The starting design was a 67-residue minibinder that laid a face of β-strands against a helix of its target, a GCN5-related N-acetyltransferase from Actinomycetes. All structures and binding outcomes here were computed rather than measured, and experiments might show otherwise.

Target sequence: MLIRPGSETDVPAVLRLLDGAIAWLAAQGRTGQWGSAPLSTEPRQIAQVQGYAQPGGLWLAEMAGEVVGALAVGAAGAGIPTVDEPEVFVRLLVTDRSRAGAGIGASLLDHARKLAQDAGIALLRVDCYAGGDGKLVRYYESQGFSRTQSFDHDGWPGQVLEQRLTSA

Starting binder: EVEIKPIYKFKDLPIEYMYKIRYEDKTIYGFLFKNGKAEAYGPDVDGTVELDEDGKLILKEVKEKKQ

Predicted starting complex, target first:
Amino acid sequence: MLIRPGSETDVPAVLRLLDGAIAWLAAQGRTGQWGSAPLSTEPRQIAQVQGYAQPGGLWLAEMAGEVVGALAVGAAGAGIPTVDEPEVFVRLLVTDRSRAGAGIGASLLDHARKLAQDAGIALLRVDCYAGGDGKLVRYYESQGFSRTQSFDHDGWPGQVLEQRLTSA
Amino acid sequence: EVEIKPIYKFKDLPIEYMYKIRYEDKTIYGFLFKNGKAEAYGPDVDGTVELDEDGKLILKEVKEKKQ
Repeated sequence: MLIRPGSETDVPAVLRLLDGAIAWLAAQGRTGQWGSAPLSTEPRQIAQVQGYAQPGGLWLAEMAGEVVGALAVGAAGAGIPTVDEPEVFVRLLVTDRSRAGAGIGASLLDHARKLAQDAGIALLRVDCYAGGDGKLVRYYESQGFSRTQSFDHDGWPGQVLEQRLTSA
Repeated sequence: EVEIKPIYKFKDLPIEYMYKIRYEDKTIYGFLFKNGKAEAYGPDVDGTVELDEDGKLILKEVKEKKQ
């Protein structure tokens, strides 16, 4: 598995991964996180994803020349509680659901830790959907994150999580 | 002072083209649909876009993003 920097021309592949994740959740009756409509048909959502493709902000996981995961890092989004120190914020983590169990998400998060460590940044944060059975929050906890603040955006329950990093 | 450059042509969607619009220190992404409609959204501001008589995308207005 190769992790490489992404660019603006990689956004269609990221949208394919997001559309697949939405369909996978909808097939399980889990529409609270993303709804059920393909994200690639929503210009405002496409614009948000395109904004992640700034230099150093988008990273792709590839297997056999195919994009199987995407990580976006940058500043925390609007509405996320601020912190008084430098941070790296995970803006997007999406994987090809047909490759569940391949450790793609864990590998991308390891890359996010390396990015923060290489920049001398001790704080890595993420936010995620906290509704349903809480599975996504527990996923990040399994990856070494701890809960901090929760929030609610018009009935969308969110959870911020953080991880403190040691120098590499 | 407005720069508009194509980024991507979509193949299998109602959206045909995506553009990067630079206005002052802001970036806005423009979308041209196959039916001729146009929309524009950015991280800090949104925009109103349309096609001119030559079929080129133009930025008409920059507007406050709804949050």

The binder's third strand ran along the helix, with Tyr29, Phe31 and Phe33 together covering target Pro43, Ile46, Ala47, Gln50 and Gly51. Binder Met18 and Tyr41 flanked this aromatic row. Salt bridges joined binder Lys20 to target Glu8 and binder Asp46 to target Arg44. Each design was built on the best one so far, called the template.

## Design 1: positions 7 and 31

Per the model, Ile7→Thr with Phe31→Ile probably lowered affinity sharply. Binder Ile7, on the first strand, had rested against target Gln50, while binder Phe31 covered target Pro43, Ile46 and Ala47. No reliable pose emerged. Both mutations reduced nonpolar surface, which may have loosened the fit against the helix.

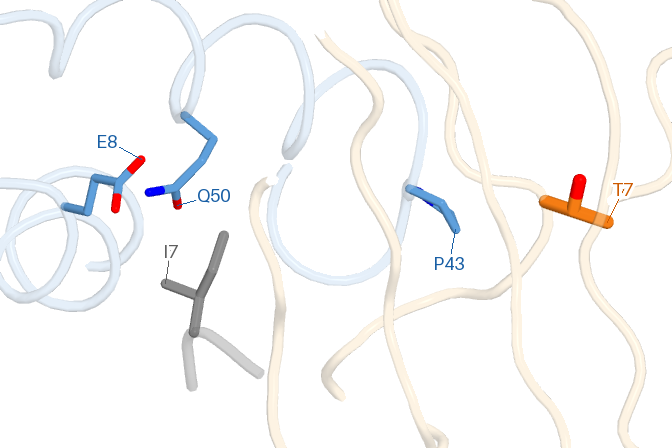
Ile7→Thr overlaid on the template's pose near target Glu8, Pro43 and Gln50, with the old side chain gray, the new one orange and target residues blue. Dashes in these pictures mark polar contacts in a single prediction; some don't hold up in repeat predictions, and the text doesn't count them.

## Design 2: positions 15 and 41

With Ile15→Phe and Tyr41→Lys, predicted binding deteriorated greatly. Both original residues had touched target Pro43, one from a loop and one from the fourth strand, and the tyrosine also lay against target Arg44. The model could not place this design with confidence. Replacing a ring with a positive charge beside arginine was a plausible cause, as was crowding by the phenylalanine.

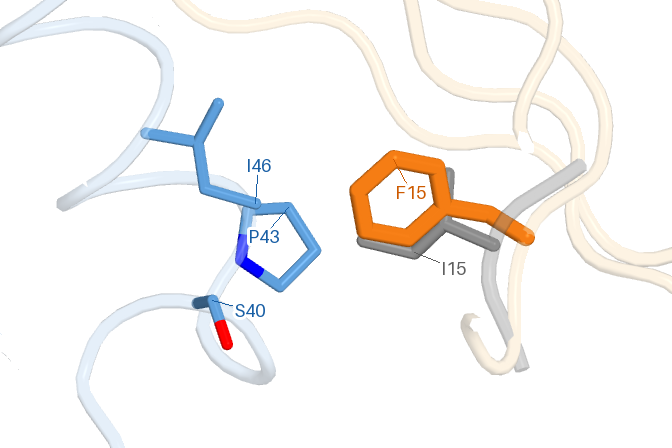
Ile15→Phe overlaid on the template's pose near target Ser40, Pro43 and Ile46.

## Design 3: positions 10 and 18

Versus the template, Phe10→Gly with Met18→Arg was predicted to bind far worse. Binder Phe10 had only grazed target Leu15 and Ile46 from a loop, whereas the second-strand methionine sat against target Ile46 and Gln50. The pose became uncertain. Arginine may have suited that partly nonpolar patch poorly, and glycine may have slackened the loop.

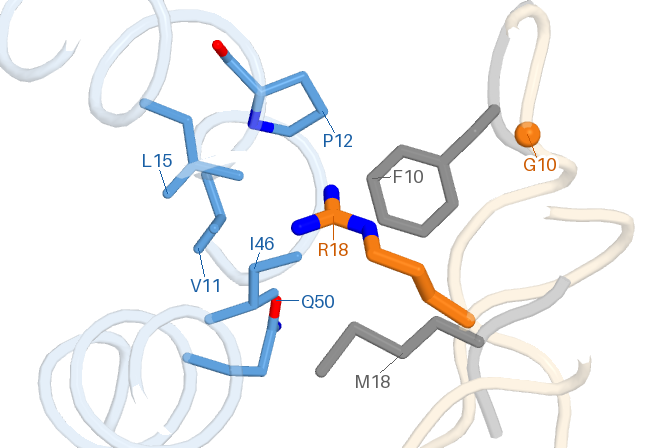
Met18→Arg and Phe10→Gly overlaid on the template's pose near target Leu15, Ile46 and Gln50.

## Design 4: positions 8 and 56

Modelled next were Tyr8→Lys and Lys56→Asn, which appeared to impair binding severely. Binder Tyr8 had leaned on target Pro12, while binder Lys56, on the sixth strand, had no lasting contact. No dependable pose was found. Aromatic rings pack well on proline, so losing that pairing may have contributed.

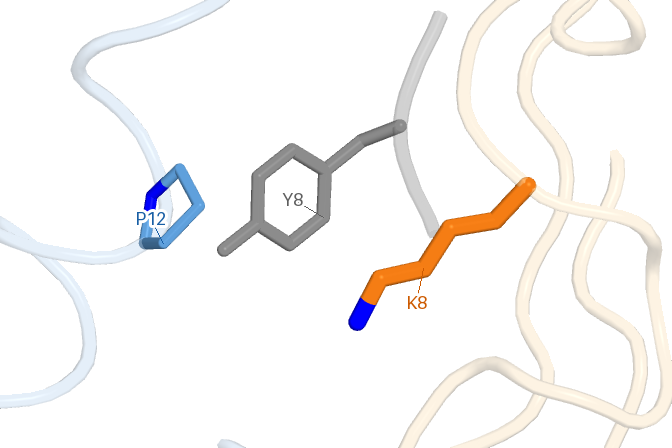
Tyr8→Lys overlaid on the template's pose near target Pro12.

## Design 5: positions 13 and 65

Leu13→Tyr and Lys65→Trp yielded a binder predicted to be about equivalent to the template. The tyrosine kept the loop leucine's contact with target Ser40. The tryptophan removed a positive charge near target Arg44 but only brushed that residue. Either both mutations mattered little or their effects cancelled, and neither was kept.

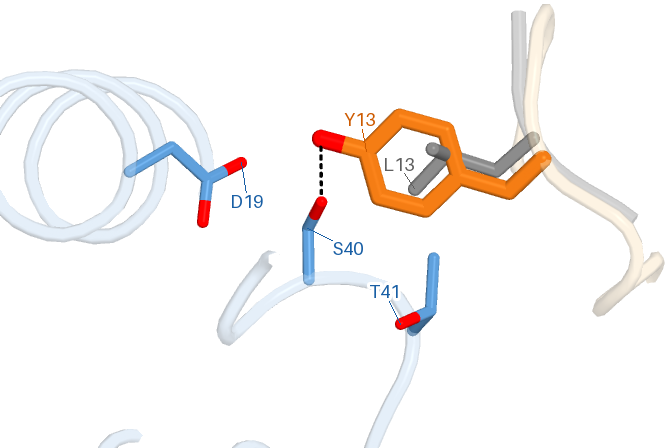
Leu13→Tyr near target Asp19, Ser40 and Thr41.

## Design 6: positions 31 and 33

Phe31→Val with Phe33→Tyr gave a large predicted loss of affinity. Both binder rings had met target Pro43, with the first also covering target Ile46 and Ala47. The design had no trustworthy pose. Valine may have been too short to cover this patch, and the tyrosine hydroxyl may have lacked a polar partner.

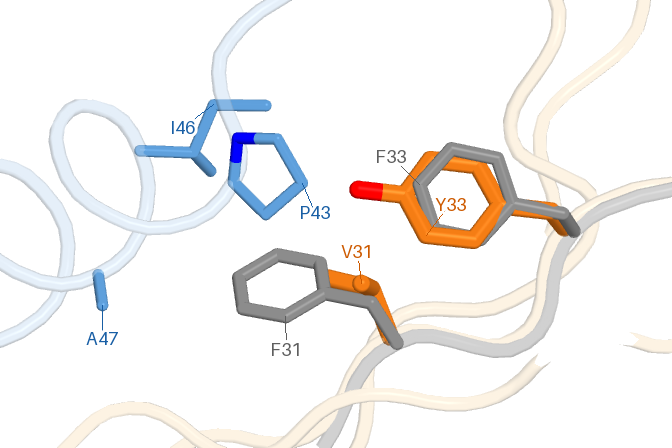
Phe31→Val and Phe33→Tyr overlaid on the template's pose near target Pro43, Ile46 and Ala47.

## Design 7: positions 33 and 41

According to the model, Phe33→Trp with Tyr41→Glu probably cut affinity steeply. Both original rings had lain against target Pro43, and no convincing pose survived their replacement. Glutamate could in principle have paired with target Arg44, the tyrosine's other partner, but lost packing or the bulk of tryptophan apparently outweighed any attraction.

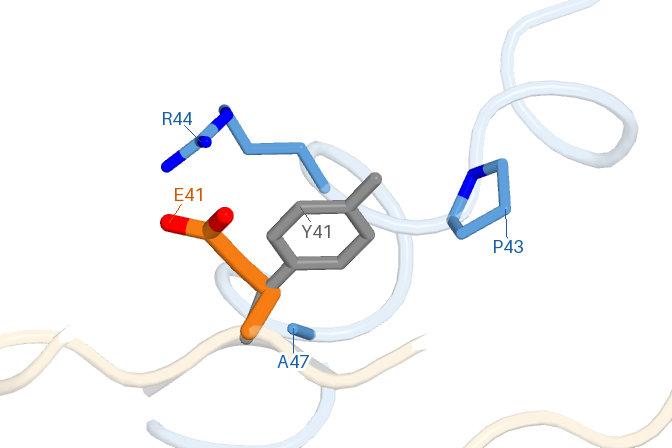
Tyr41→Glu overlaid on the template's pose near target Pro43, Arg44 and Ala47.

## Design 8: positions 29 and 46

With Tyr29→Leu and Asp46→Met, computed binding fell far below the template's. Binder Tyr29 had covered target Ala47, Gln50 and Gly51, and the fifth-strand aspartate had paired with target Arg44. The pose was unresolved, but methionine could not form that salt bridge and leucine offered no flat face, so either might have been responsible.

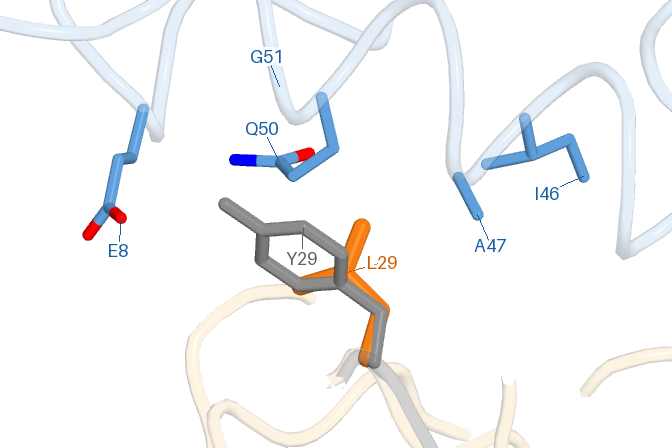
Tyr29→Leu overlaid on the template's pose near target Ala47, Gln50 and Gly51.

## Design 9: positions 29 and 43

Versus the template, Tyr29→Trp with Pro43→Leu in the binder was predicted to bind far better. Tryptophan retained the contacts with target Ala47, Gln50 and Gly51 and extended to Gln54. The binder's loop proline had made no consistent contact, whereas leucine settled against target Gln48, Gly51 and Tyr52. Glycine leaves a helix surface open to close packing, and the larger side chains plausibly filled the space around target Gly51, though their contributions could not be separated.

The pose also shifted. Binder Asp44 gained a salt bridge to target Arg91 and contact with target Ala78, binder Leu13 met target Thr41, and binder Tyr8 left target Pro12. This design became the template.

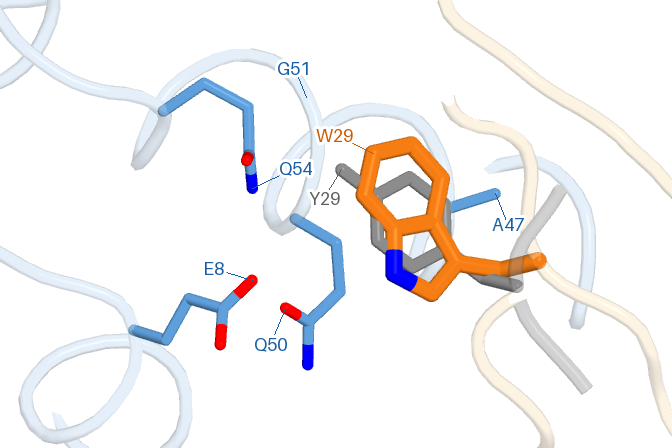
Tyr29→Trp near target Ala47, Gln50, Gly51 and Gln54.

## Design 10: positions 20 and 43

When modelled, Lys20→Gln and Leu43→Val appeared to weaken binding greatly. Glutamine removed the second-strand charge that had paired with target Glu8. Valine shortened the side chain that had reached target Gln48, Gly51 and Tyr52. With no reliable pose, lost charge pairing and lost reach both remained possible explanations.

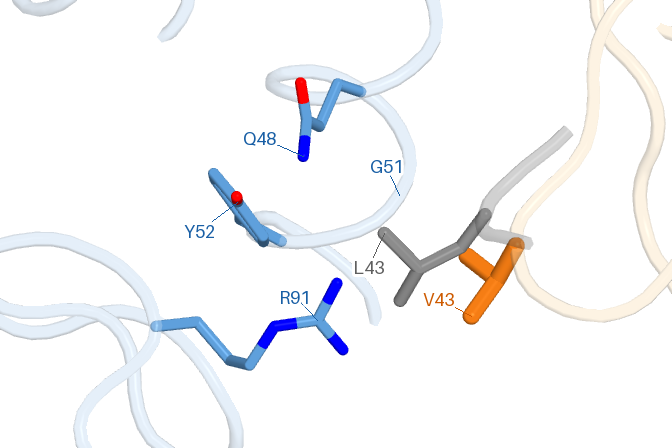
Leu43→Val overlaid on the template's pose near target Gln48, Gly51, Tyr52 and Arg91.

## Design 11: positions 29 and 33

Trp29→His and Phe33→Val yielded a much looser binder in the prediction. The tryptophan had stretched from target Ala47 to Gln54, and the phenylalanine had covered target Pro43. Shrinking both ends of the aromatic row probably removed too much packing, although the model gave no firm pose to confirm it.

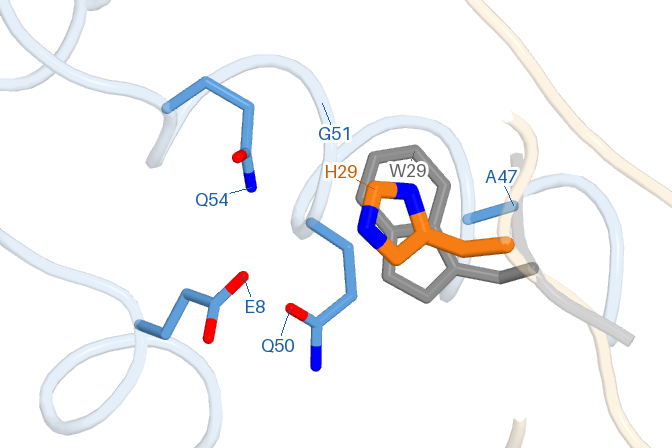
Trp29→His overlaid on the template's pose near target Ala47, Gln50, Gly51 and Gln54.

## Design 12: positions 10 and 33

Phe10→Tyr with Phe33→Leu led to a large loss in predicted affinity. In this template binder Phe10 rested on target Ile46, and binder Phe33 on target Pro43. The new design could not be placed reliably. A hydroxyl near the isoleucine or the missing ring over the proline could have disturbed these nonpolar contacts.

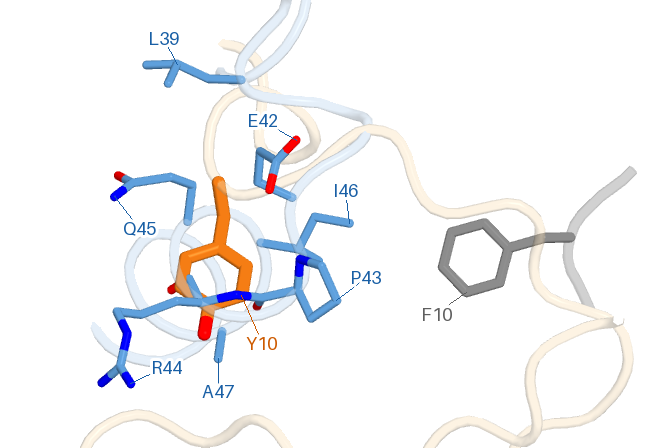
Phe10→Tyr overlaid on the template's pose, with target residues including Pro43, Ile46 and Ala47.

## Design 13: positions 46 and 67

Per the model, Asp46→Asn with Gln67→Arg probably reduced affinity by a wide margin. Binder Asp46 had paired with target Arg44, and the terminal glutamine had lain against target Ala78 and Gly79. No clear pose remained. Asparagine kept aspartate's shape without its charge, suggesting that the salt bridge mattered, but the added arginine may also have hurt.

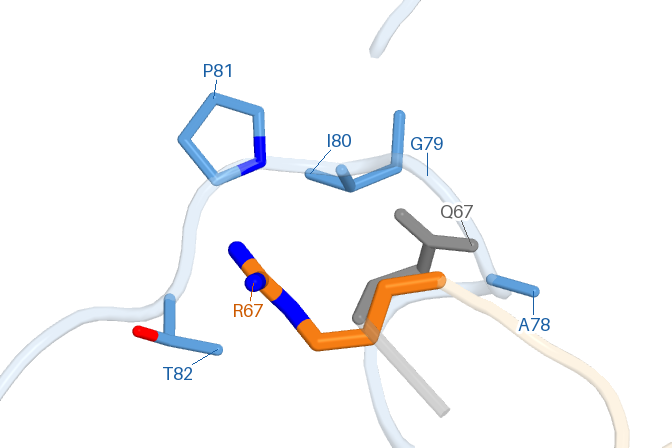
Gln67→Arg overlaid on the template's pose near the target stretch from Ala78 to Thr82.

## Design 14: positions 6 and 65

With Pro6→Arg and Lys65→Val, predicted binding improved over the template. Binder position 6 had no lasting target contact before or after, while valine removed the positive charge near target Arg44 and lightly touched Arg44 and Ala78. Binder Asp44 and Gln67 lost their packing on target Ala78, and the glutamine also left target Gly79.

Relief of repulsion may have helped, but tryptophan had removed the same charge in design 5 without a net gain. Valine's smaller size, the shifted pose or the removal of proline from the first strand could have made the difference. Both mutations were carried forward in the new template.

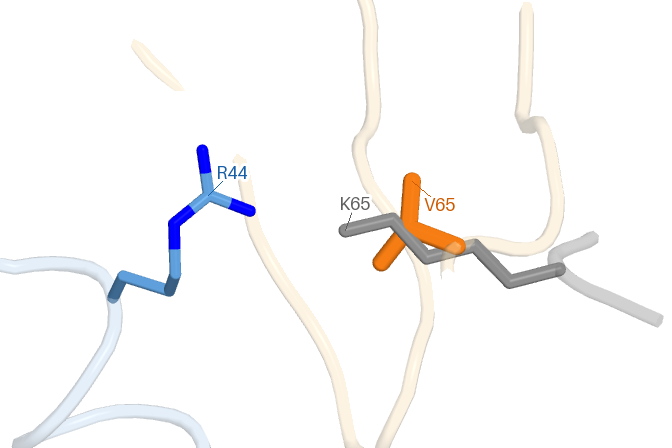
Lys65→Val near target Arg44, with the earlier binder overlaid on the new pose.

## Design 15: positions 8 and 22

Compared with the template, Tyr8→Lys with Arg22→Leu was expected to bind far worse. Neither strand position held a persistent target contact before or after, so direct contacts did not explain the result. Elsewhere, binder Ile15 lost target Pro43 and binder Trp29 lost target Gln54, hinting at an indirect effect on how the sheet sat.

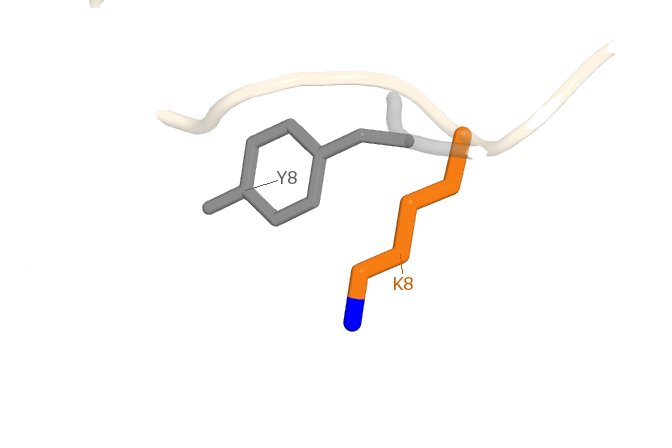
Tyr8→Lys, with no target residue near enough to be drawn.

## Design 16: positions 31 and 64

In the model, Phe31→Ser with Glu64→Ile appeared to impair binding heavily. Serine removed the ring over target Pro43, Ile46 and Ala47, and isoleucine replaced a sixth-strand residue that had touched target Ala78. The pose was uncertain. As in designs 1 and 6, the loss suggested a need for binder Phe31, though it was never mutated alone.

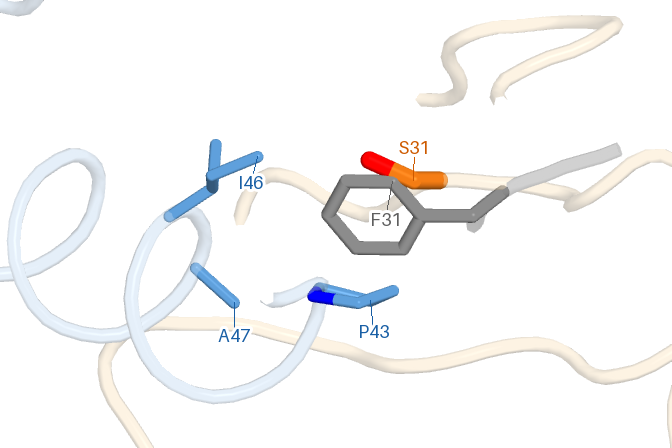
Phe31→Ser overlaid on the template's pose near target Pro43, Ile46 and Ala47.

## Design 17: positions 10 and 47

Applied to the template, Phe10→Tyr and Gly47→Ala yielded a far weaker predicted binder. Binder Phe10 had contacted target Ile46, while binder Gly47, on the fifth strand, had no regular target partner. No credible pose emerged. The hydroxyl may again have been unfavorable, or the added methyl may have strained the strand beside binder Asp46.

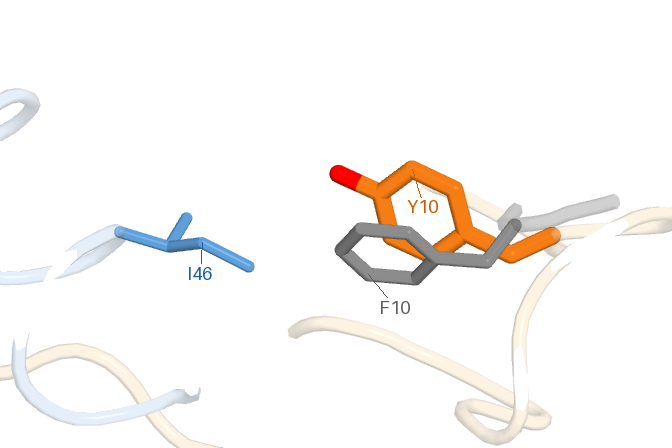
Phe10→Tyr overlaid on the template's pose near target Ile46.

## Design 18: positions 9 and 10

Lys9→Glu with Phe10→Tyr produced a large drop in computed affinity. Binder position 9 had no stable target contact in either form. The tyrosine stayed on target Ile46 and added a hydrogen bond to target Gln50, and binder Asp44 gained a backbone hydrogen bond to target Gln48. However, binder Ile15 and Trp29 lost target Pro43 and Gln54, respectively. The new hydrogen bonds apparently did not make up for the disturbed packing.

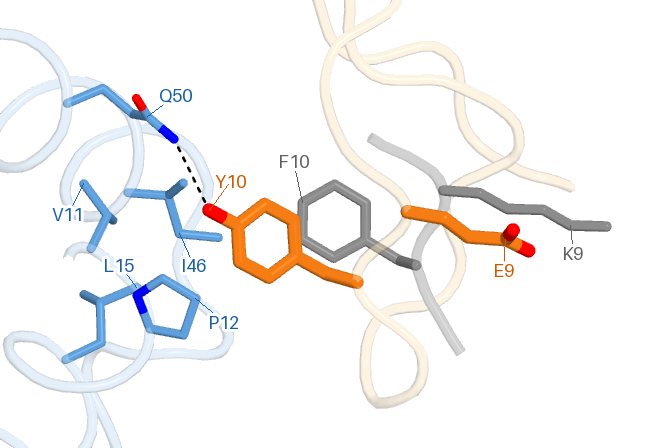
Phe10→Tyr and Lys9→Glu near target Pro12, Leu15, Ile46 and Gln50.

## Design 19: positions 29 and 65

By the model's estimate, the reversions Trp29→Tyr and Val65→Lys probably lowered affinity greatly. Tyrosine held target Ala47 and Gln50 but lost Gly51 and Gln54, and lysine restored the like charge near target Arg44. Both changes plausibly contributed, and binder Arg6 and Leu43 were not enough to sustain the template's predicted affinity.

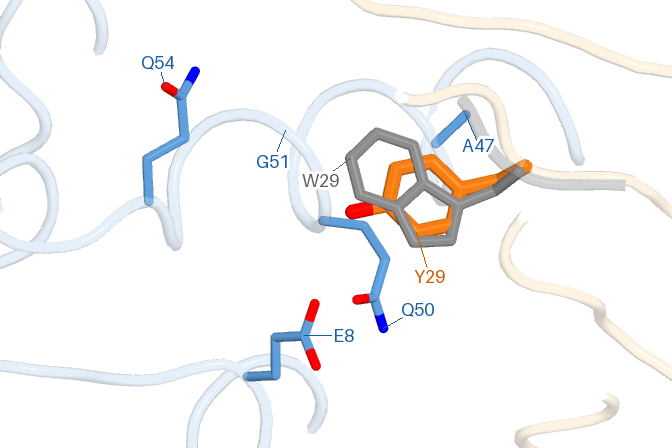
Trp29→Tyr near target Ala47, Gln50, Gly51 and Gln54.

## What the predictions favored

Design 14 was the best overall, carrying Pro6→Arg, Tyr29→Trp, Pro43→Leu and Lys65→Val. It had a confidently modelled interface and was predicted to bind far better than the start.

Final binder: EVEIKRIYKFKDLPIEYMYKIRYEDKTIWGFLFKNGKAEAYGLDVDGTVELDEDGKLILKEVKEVKQ

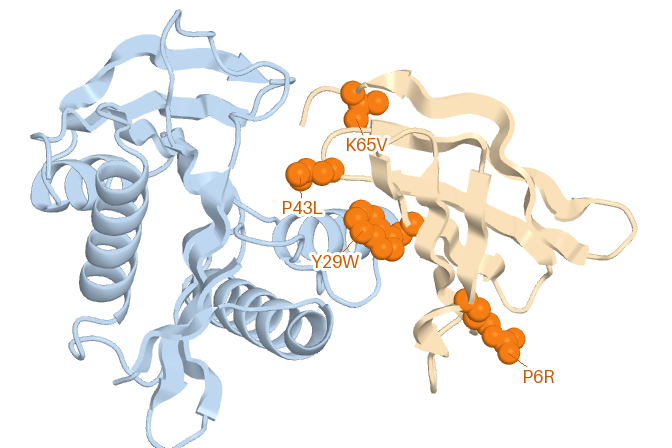
The whole final complex, with the target pale blue, the binder pale orange and side chains that differ from the start as orange spheres.

The predictions favored broad, mostly nonpolar coverage of the target from Pro43 to Gln54. On the binder, that meant phenylalanines at 31 and 33 and tyrosine at 41 around target Pro43, phenylalanine at 10 on target Ile46, and tryptophan at 29 with leucine at 43 around target Gly51. Complementary charges bordered this core, with binder Lys20, Asp44 and Asp46 meeting target Glu8, Arg91 and Arg44, respectively. A small neutral residue at binder position 65 accompanied the best result.

Because mutations came in pairs, each preference remained an inference. The predictions disfavored designs that shrank the aromatic row, neutralized a salt bridge, put lysine near target Arg44 or placed tyrosine at binder position 10. They also argued against assuming that strand positions without a target contact were free to change.